A protein surface built from beta strands poses a double chemical problem: its exposed backbone amides and carbonyls need hydrogen-bond partners, and the oily side chains between them need cover from water. The target here, a fimbrial protein from Enterobacteriaceae, presents such a site. What follows rests on computed structures and predicted binding, with nothing measured in an assay.

Target sequence: MTLEGIITNSTCDVSVNNGLATLNVGVYKASSFTPNTQQGSVALPVELTNCADETGALIIQGQSASSDPSKQLFTAATGDTVGFMIKDANDVQVAESQNVALDVTSADTNSYSFNVGMGTTDATPAAGSYSVPVTVAYIVN

Starting binder: SEEEERDARRFYRLNARAGRLMERLQAAIRAGDEDRARRLRRRVRRLNRRMNAIMERLAAEPGWVVGHAPLPGGDDDDD

This is the structural model for those sequences.
């Protein structure tokens, strides 16, 4: 079996979170987490401009936890059990590098909004501050 | 504690306000109103700094998990 990767060839300019450098996701009691379940929902707006008319998808790139085989928990290191979880505009959980279909037009600013929260694979997550970088990209079909 | 719970409620009130300003910011950007967009972006950043202060206080206490995501952006000052 031969696997082919999706190679981006987008002409779009991508703006994440209206150009703000960080997204404040939330404050949660450690005891409130249920493993593999997203806590909270904060909008992450994405704007695509200067596009050609294209069929494609948004993807979220980052590090996923090795303890989560579904790759839905984004973490700073593979061994971490606490991190971020992201839902698409239909409230469906998004895995790392999963295609989220979005067609864009050259006529307008194209908008999409994810919902971001925190999650764990451990029933007793360690208290503290977590910072997990992620990248949003657009891939042309 | 009750103080920590009040901080958490304040965080979410600030976050809701920031969200409403972000909607206005998006509208200003689409309208090409650069002066309004700049003012709105500054207001959102101020709210984010207040939220960060709350997160730092809560992160210092046992039992709290706080998080923020750094996002891709031009940071041309890094070495």
């Amino acid at each position: 079996m031969t696997l082919e990767g999706i190679i981006t060839n987008s002409t779009c300019d991508v703006s994440v979170n209206n150009g703000l450098a960080t997204l404040n996701v939330g404050v949660y009691k450690a005891s409130s987490f249920t493993p593999n379940t997203q806590q909270g929902s904060v909008a992450l707006p994405v704007e695509l401009t200067n596009c050609a008319d294209e069929t494609g998808a948004l993807i979220i790139q980052g590090q996923s936890a090795s303890s989560d085989p579904s790759k839905q928990l984004f973490t700073a290191a593979t061994g971490d059990t606490v991190g971020f979880m992201i839902k698409d505009a239909n409230d469906v959980q998004v895995a790392e590098s999963q295609n989220v279909a979005l067609d864009v037009t050259s006529a307008d600013t194209n908008s999409y909004s994810f919902n971001v929260g925190m999650g764990t694979t451990d029933a007793t997550p360690a208290a503290g501050s977590y910072s997990v970088p992620v990248t949003v990209a657009y891939i042309v079909n | 504690s009750e103080e920590e719970e009040r901080d958490a409620r304040r965080f979410y009130r600030l976050n809701a306000r920031a969200g409403r300003l972000m909607e206005r910011l998006q509208a200003a950007i689409r309208a090409g109103d650069e002066d309004r967009a700049r003012r709105l972006r500054r207001r959102v950043r101020r709210l984010n700094r207040r939220m960060n202060a709350i997160m730092e206080r809560l992160a210092a206490e046992p039992g709290w998990v706080v998080g923020h995501a750094p996002l891709p952006g031009g940071d041309d000052d890094d070495d």

The 79-residue binder lays two helices against the target, then runs a strand between the target segments Ala21 to Tyr28 and Gly128 to Tyr130, pairing with their backbones. Each trial alters the parent sequence, meaning the best binder so far. All substitutions are in the binder.

## Trial 1: position 55

Methionine 55, which rests against target Asn24 and Val27 from the second helix, is changed to phenylalanine. With this substitution in place, the target is predicted to be engaged worse than by the parent sequence. The ring only grazes target Gly26, Val27 and Ser129, and binder Ala69 loses target Phe84. A flexible chain probably follows this surface better than a rigid ring.

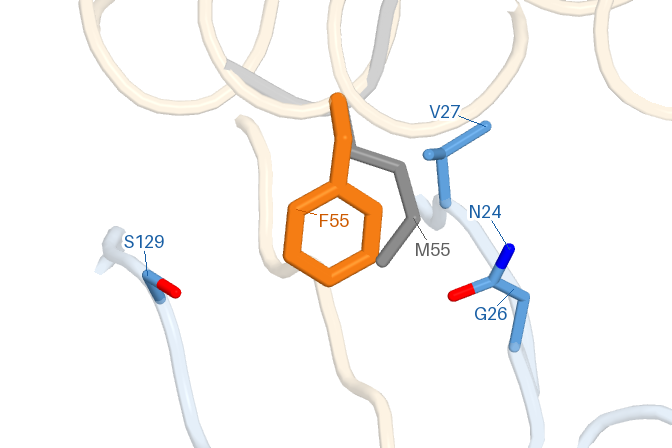
Methionine 55 to phenylalanine near target Asn24, Gly26, Val27 and Ser129, with the old side chain gray, the new one orange and target residues blue. Only one of the repeated predictions is pictured each time, with dashes for its possible hydrogen bonds; the description keeps to bonds found in a majority of the models.

## Trial 2: position 69

Alanine 69, a strand residue that pairs with the backbone of target Leu23 and touches target Phe84, becomes isoleucine. The binder is expected to bind more tightly. Ile69 keeps both interactions and adds target Val25, while binder His68 gains a hydrogen bond to target Ser131. A larger, strand-friendly side chain likely fills this hydrophobic pocket better. Ile69 is carried forward.

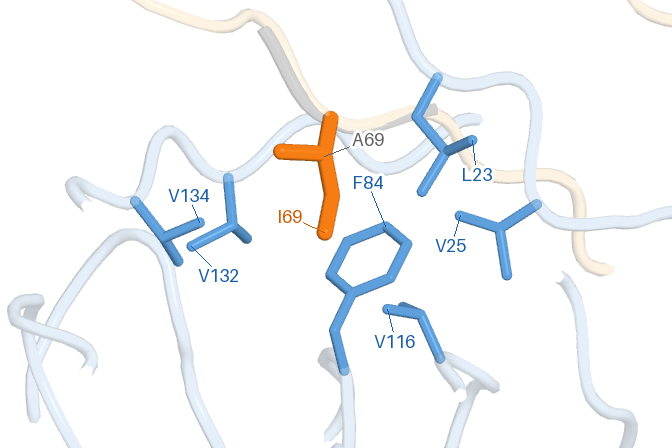
Alanine 69 to isoleucine among target Leu23, Val25 and Phe84.

## Trial 3: position 69

Isoleucine 69, against target Val25 and Phe84, is changed to leucine. Relative to the parent sequence, this makes an about equivalent binder in the prediction. Leucine gives up target Val25 but reaches Leu23, Val116 and Val134, suggesting that the pocket accepts more than one aliphatic shape. Ile69 stays.

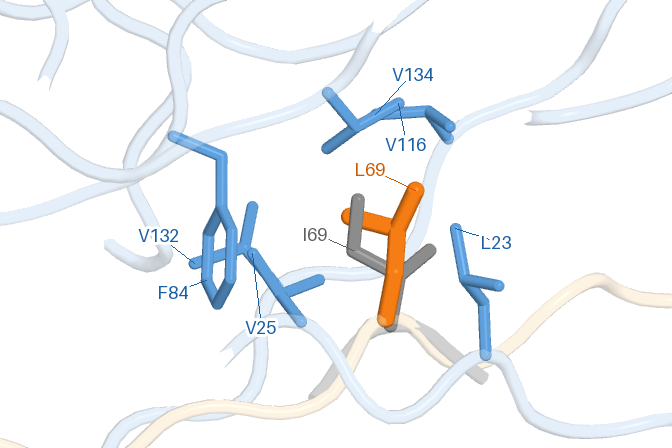
Isoleucine 69 to leucine among target Leu23, Phe84, Val116 and Val134.

## Trial 4: position 58

Leucine 58, which meets target Val27 from the second helix, becomes phenylalanine. In this model, the substitution appears to leave the binder far worse at binding the target. The ring still meets target Val27, and the contacts do little to explain so large a drop. It may be too bulky for the space.

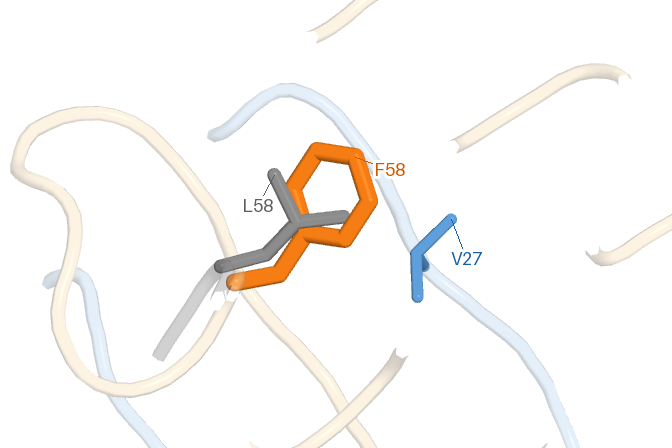
Leucine 58 to phenylalanine beside target Val27.

## Trial 5: position 61

Glutamate 61, a loop residue that just brushes target Ala127, is changed to asparagine. Predicted binding holds about level. Asn61 makes no lasting contact, so the charge here probably contributes little. The parent sequence is kept.

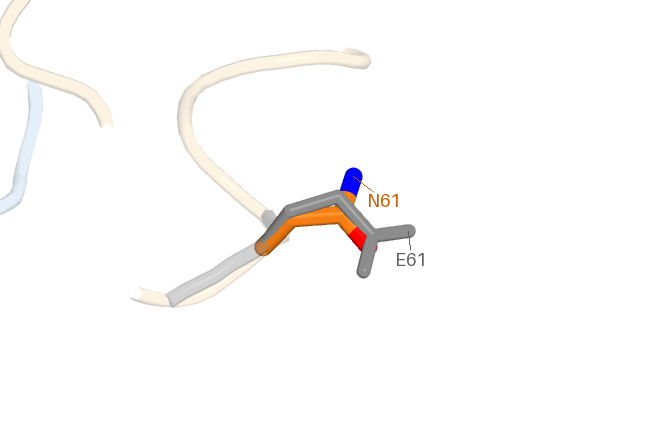
Glutamate 61 to asparagine, with no target residue near enough to draw.

## Trial 6: position 30

Arginine 30 in the first helix, which forms a salt bridge with target Glu47 and a hydrogen bond to target Ser111, becomes alanine. The target is predicted to be engaged about as well as by the parent sequence. Both interactions vanish, but exposed polar pairs compete with water and may be worth little. Arg30 stays.

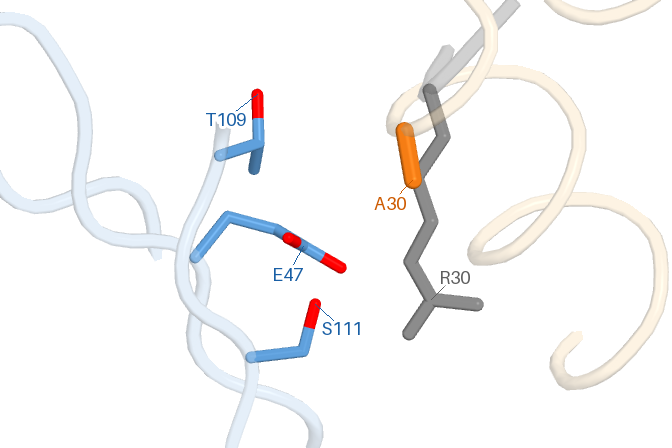
Arginine 30 to alanine opposite target Glu47, Thr109 and Ser111.

## Trial 7: positions 5, 8 and 41

This helical trial changes glutamate 5 to glutamine, alanine 8 to leucine and arginine 41 to tryptophan. Glu5 forms a salt bridge with target Lys29, Ala8 grazes target Val27, and Arg41 lies on target Leu20 while bonding to the backbone of target Asn18. The binder is expected to bind far less tightly.

Trp41 preserves the arginine's contacts, but the salt bridge goes. Leu8 now meets target Val27, while binder Tyr12 loses both its packing and its hydrogen bond there. Leucine may crowd out the tyrosine, though no single substitution can be blamed.

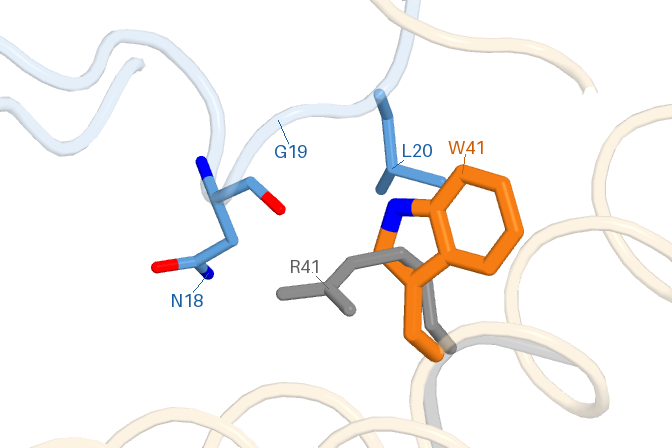
Arginine 41 to tryptophan beside target Asn18, Gly19 and Leu20.

## Trial 8: position 8

Alanine 8, at the fringe of target Val27, is changed to serine. Relative to the parent sequence, the result is a roughly equivalent binder in the prediction. Serine makes the same faint contact, so a small residue, polar or not, seems to fit. Ala8 stays.

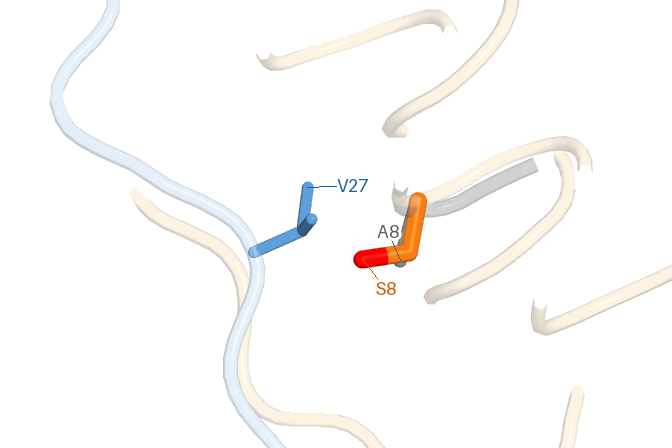
Alanine 8 to serine near target Val27.

## Trial 9: positions 5, 67 and 75

The substitutions are glutamate 5 to phenylalanine, glycine 67 to phenylalanine and aspartate 75 to glycine. Glu5 pairs with target Lys29, Gly67 bonds to the backbone of target Val25 and Gly26, and Asp75 in the tail brushes target Ala21. In this model, the binder appears far worse at binding the target.

Phe5 lies against target Lys29 without a countercharge, and Gly75 loses touch. Phe67 keeps its backbone bonds and pushes among target Val25, Phe84, Met118, Tyr130 and Val132. These new contacts may reflect crowding where glycine fits, but the lost salt bridge could also matter.

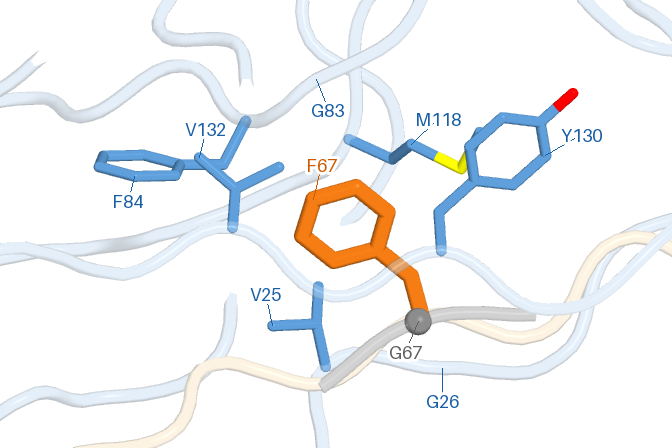
Glycine 67 to phenylalanine among target Val25, Phe84, Met118, Tyr130 and Val132.

## Trial 10: position 11

Phenylalanine 11 in the first helix, covering target Asn24, Gly26 and Val27, becomes leucine. Predicted binding worsens sharply. Leucine reaches only target Val27, and binder Tyr12 loses its hold on that residue. The flat ring probably suits the open patch over target Gly26 and helps seat the neighboring tyrosine.

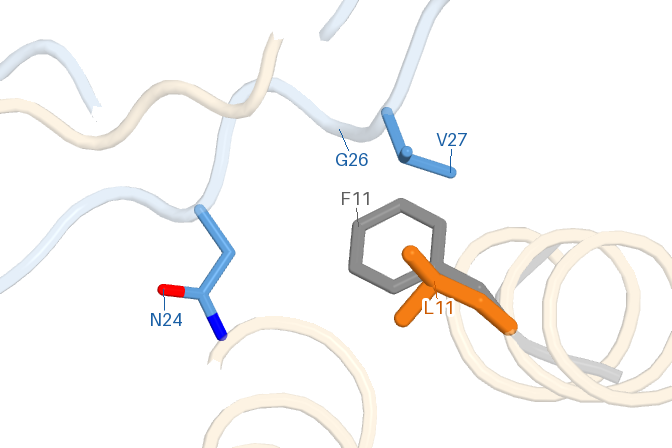
Phenylalanine 11 to leucine over target Asn24, Gly26 and Val27.

## Trial 11: position 69

Isoleucine 69, touching target Val25 and Phe84, is shortened to valine. The target is predicted to be engaged about as well as by the parent sequence. Valine keeps the backbone pairing and target Phe84 but loses Val25, so that contact seems dispensable. What valine, leucine and isoleucine share is more hydrophobic bulk than alanine, which may be what counts. Ile69 stays.

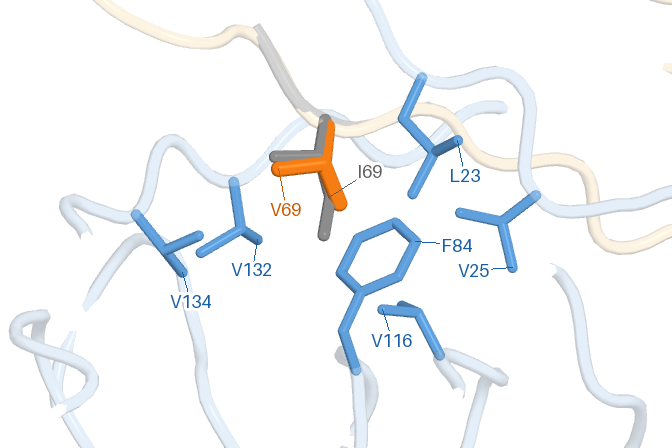
Isoleucine 69 to valine among target Leu23, Val25 and Phe84.

## Trial 12: positions 15, 66 and 71

This trial changes asparagine 15 to isoleucine, valine 66 to histidine and leucine 71 to serine. Asn15 in the first helix skims target Asn24, Val25 and Val42. Val66 in the strand touches target Val27 and Ser129, and Leu71 just beyond it covers target Val16 and Asn17. The binder is expected to bind far less tightly.

Ile15 meets target Val42, and His66 keeps the valine's contacts. Ser71 bonds to the backbone of target Leu20 but abandons Val16 and Asn17. Lost hydrophobic cover is a plausible cause, though the effects cannot be separated.

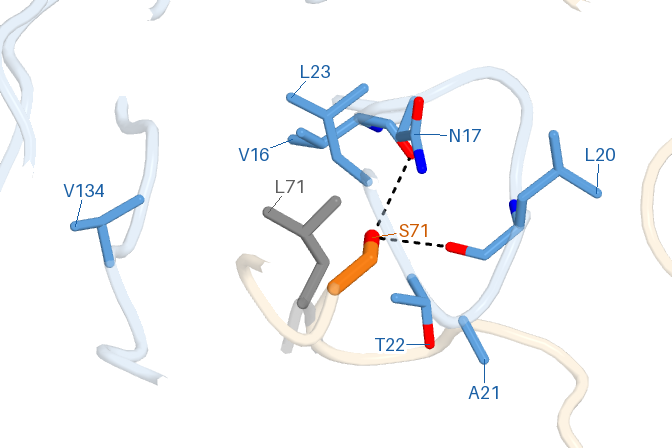
Leucine 71 to serine near target Val16, Asn17, Leu20 and Ala21.

## Trial 13: positions 12, 64 and 71

The substitutions are tyrosine 12 to phenylalanine, tryptophan 64 to tyrosine and leucine 71 to phenylalanine. Tyr12 bonds to the backbone of target Val27, Trp64 at the strand's start spans target Val27 to Lys29, and Leu71 covers target Val16 and Asn17. Relative to the parent sequence, the three make a poorer binder in the prediction.

Phe12 lacks the hydroxyl for its hydrogen bond, and Tyr64 no longer reaches target Val27. Phe71 adds target Ala21, Leu44 and Val134. The losses around target Val27 may outweigh any gain there.

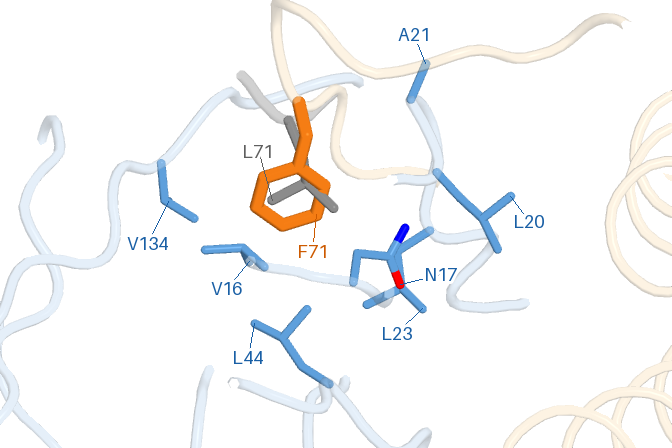
Leucine 71 to phenylalanine among target Val16, Asn17, Leu44 and Val134.

## Trial 14: positions 5, 26 and 62

This trial changes glutamate 5 to phenylalanine, glutamine 26 to tyrosine and proline 62 to arginine. Glu5 pairs with target Lys29, Gln26 in the first helix touches target Pro45 and bonds to target Glu47, and Pro62 in the loop brushes target Ala127. In this model, the binder appears far worse at binding the target.

Tyr26 lies on target Glu47 and bonds to target Ser111, while Arg62 finds no stable partner. Binder Arg30 loses its salt bridge, which seemed dispensable in trial 6. The lost charge at position 5 or a loop loosened without proline are likelier causes, though neither is isolated.

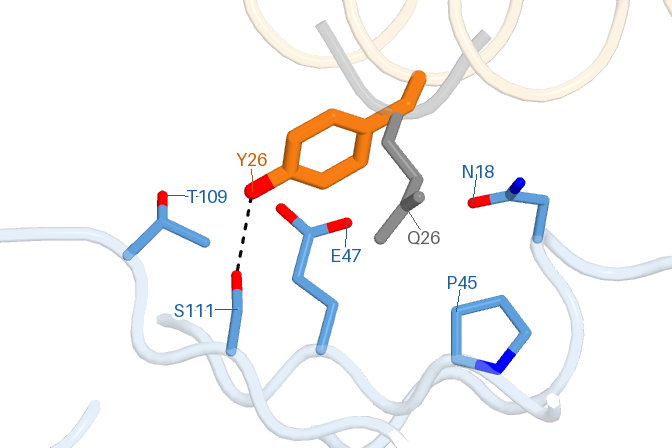
Glutamine 26 to tyrosine near target Pro45, Glu47 and Ser111.

## Trial 15: position 70

Proline 70, lying against target Ser131, Val132 and Pro133 at the strand's end, becomes lysine. Predicted binding improves. Lys70 forms backbone hydrogen bonds with target Val132 and Val134 and also bonds to target Thr22, while binder His68 now pairs with target Val132. Proline has no amide hydrogen to donate, so replacing it probably lets the strand pairing extend. Lys70 is carried forward.

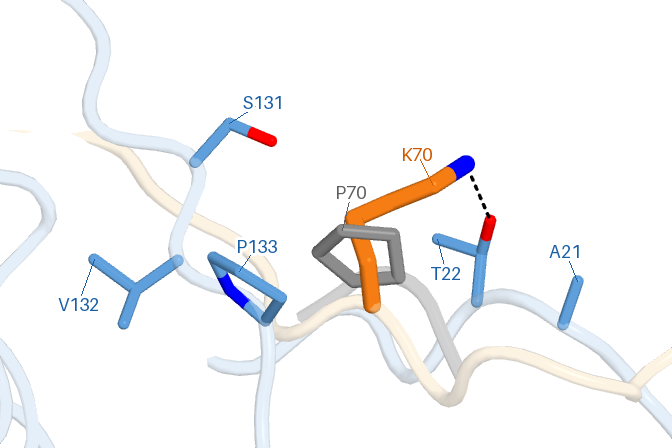
Proline 70 to lysine beside target Thr22, Val132 and Pro133.

## Trial 16: position 66

Valine 66, touching target Val27 and Ser129 from the strand, is changed to phenylalanine. The target is predicted to be engaged worse than by the parent sequence. Phe66 keeps its backbone pairing and adds target Gly128, but binder Phe11 loses target Asn24 and binder Tyr12 loses its hydrogen bond to target Val27. The ring likely nudges the first helix aside.

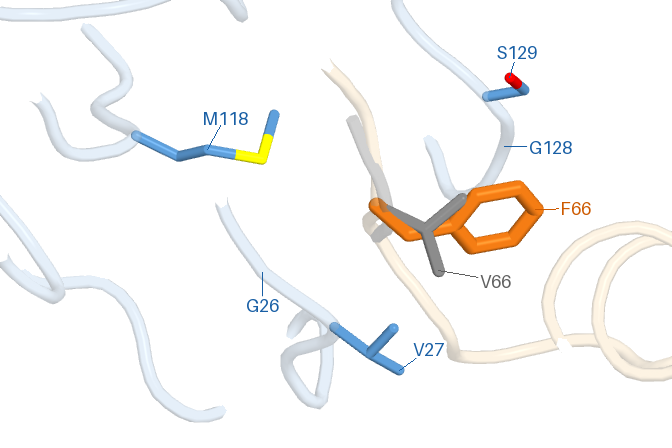
Valine 66 to phenylalanine near target Val27, Gly128 and Ser129.

## Trial 17: positions 52, 68 and 71

The substitutions are asparagine 52 to glutamate, histidine 68 to asparagine and leucine 71 to phenylalanine. Asn52 in the second helix bonds to target Asn24. His68 touches target Thr22 and Asn24 and bonds to target Ser131, and Leu71 meets target Val16, Asn17, Ala21 and Leu44. The binder is expected to bind more tightly.

Glu52 keeps its bond and now also rests against target Asn24, to which Asn68 adds a hydrogen bond. Phe71 trades side-chain contact with target Ala21 for Leu23 and Val134. Better polar pairing and fuller hydrophobic cover may both help, but credit cannot be assigned, and Phe71 also appears in the poorer binder of trial 13. All three are carried forward.

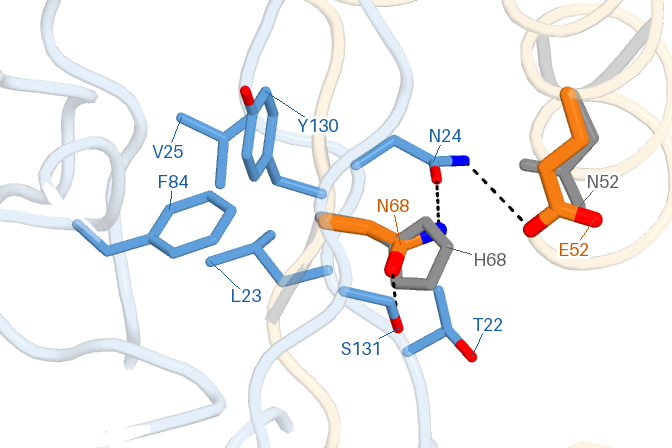
Histidine 68 to asparagine and asparagine 52 to glutamate near target Thr22, Asn24 and Ser131.

## What the predictions favor

The best design carries Glu52, Asn68, Ile69, Lys70 and Phe71. It is predicted to bind far better than the starting binder, with a confidently modelled interface.

Final binder: SEEEERDARRFYRLNARAGRLMERLQAAIRAGDEDRARRLRRRVRRLNRRMEAIMERLAAEPGWVVGNIKFPGGDDDDD

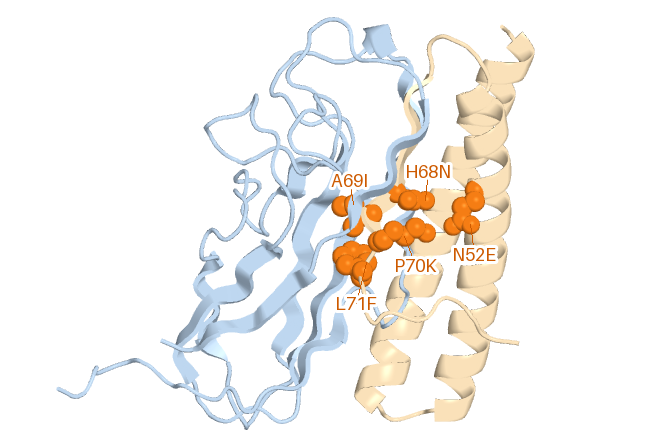
The final complex, with the target pale blue, the binder pale orange and side chains that differ from the start as orange spheres.

The predictions favor a binder strand, positions 64 to 70, whose backbone pairs with the target on both sides. That calls for a residue able to donate a backbone hydrogen bond at 70, as lysine can and proline cannot, and a branched aliphatic side chain at 69 facing target Phe84. On evidence from combined substitutions only, they also favor a large hydrophobic residue at 71, polar partners for target Asn24 at 52 and 68, glycine at 67 and glutamate at 5 opposite target Lys29.

Around target Gly26 and Val27, the preferred arrangement is binder Phe11 and Tyr12, with Trp64 alongside. Every variant that loses the Tyr12 hydrogen bond has poorer predicted binding. Avoid shrinking Phe11 or putting phenylalanine at 55, 58 or 66, where methionine, leucine and valine fare better. The charges at binder positions 30 and 61 appear optional, and position 8 accepts either alanine or serine.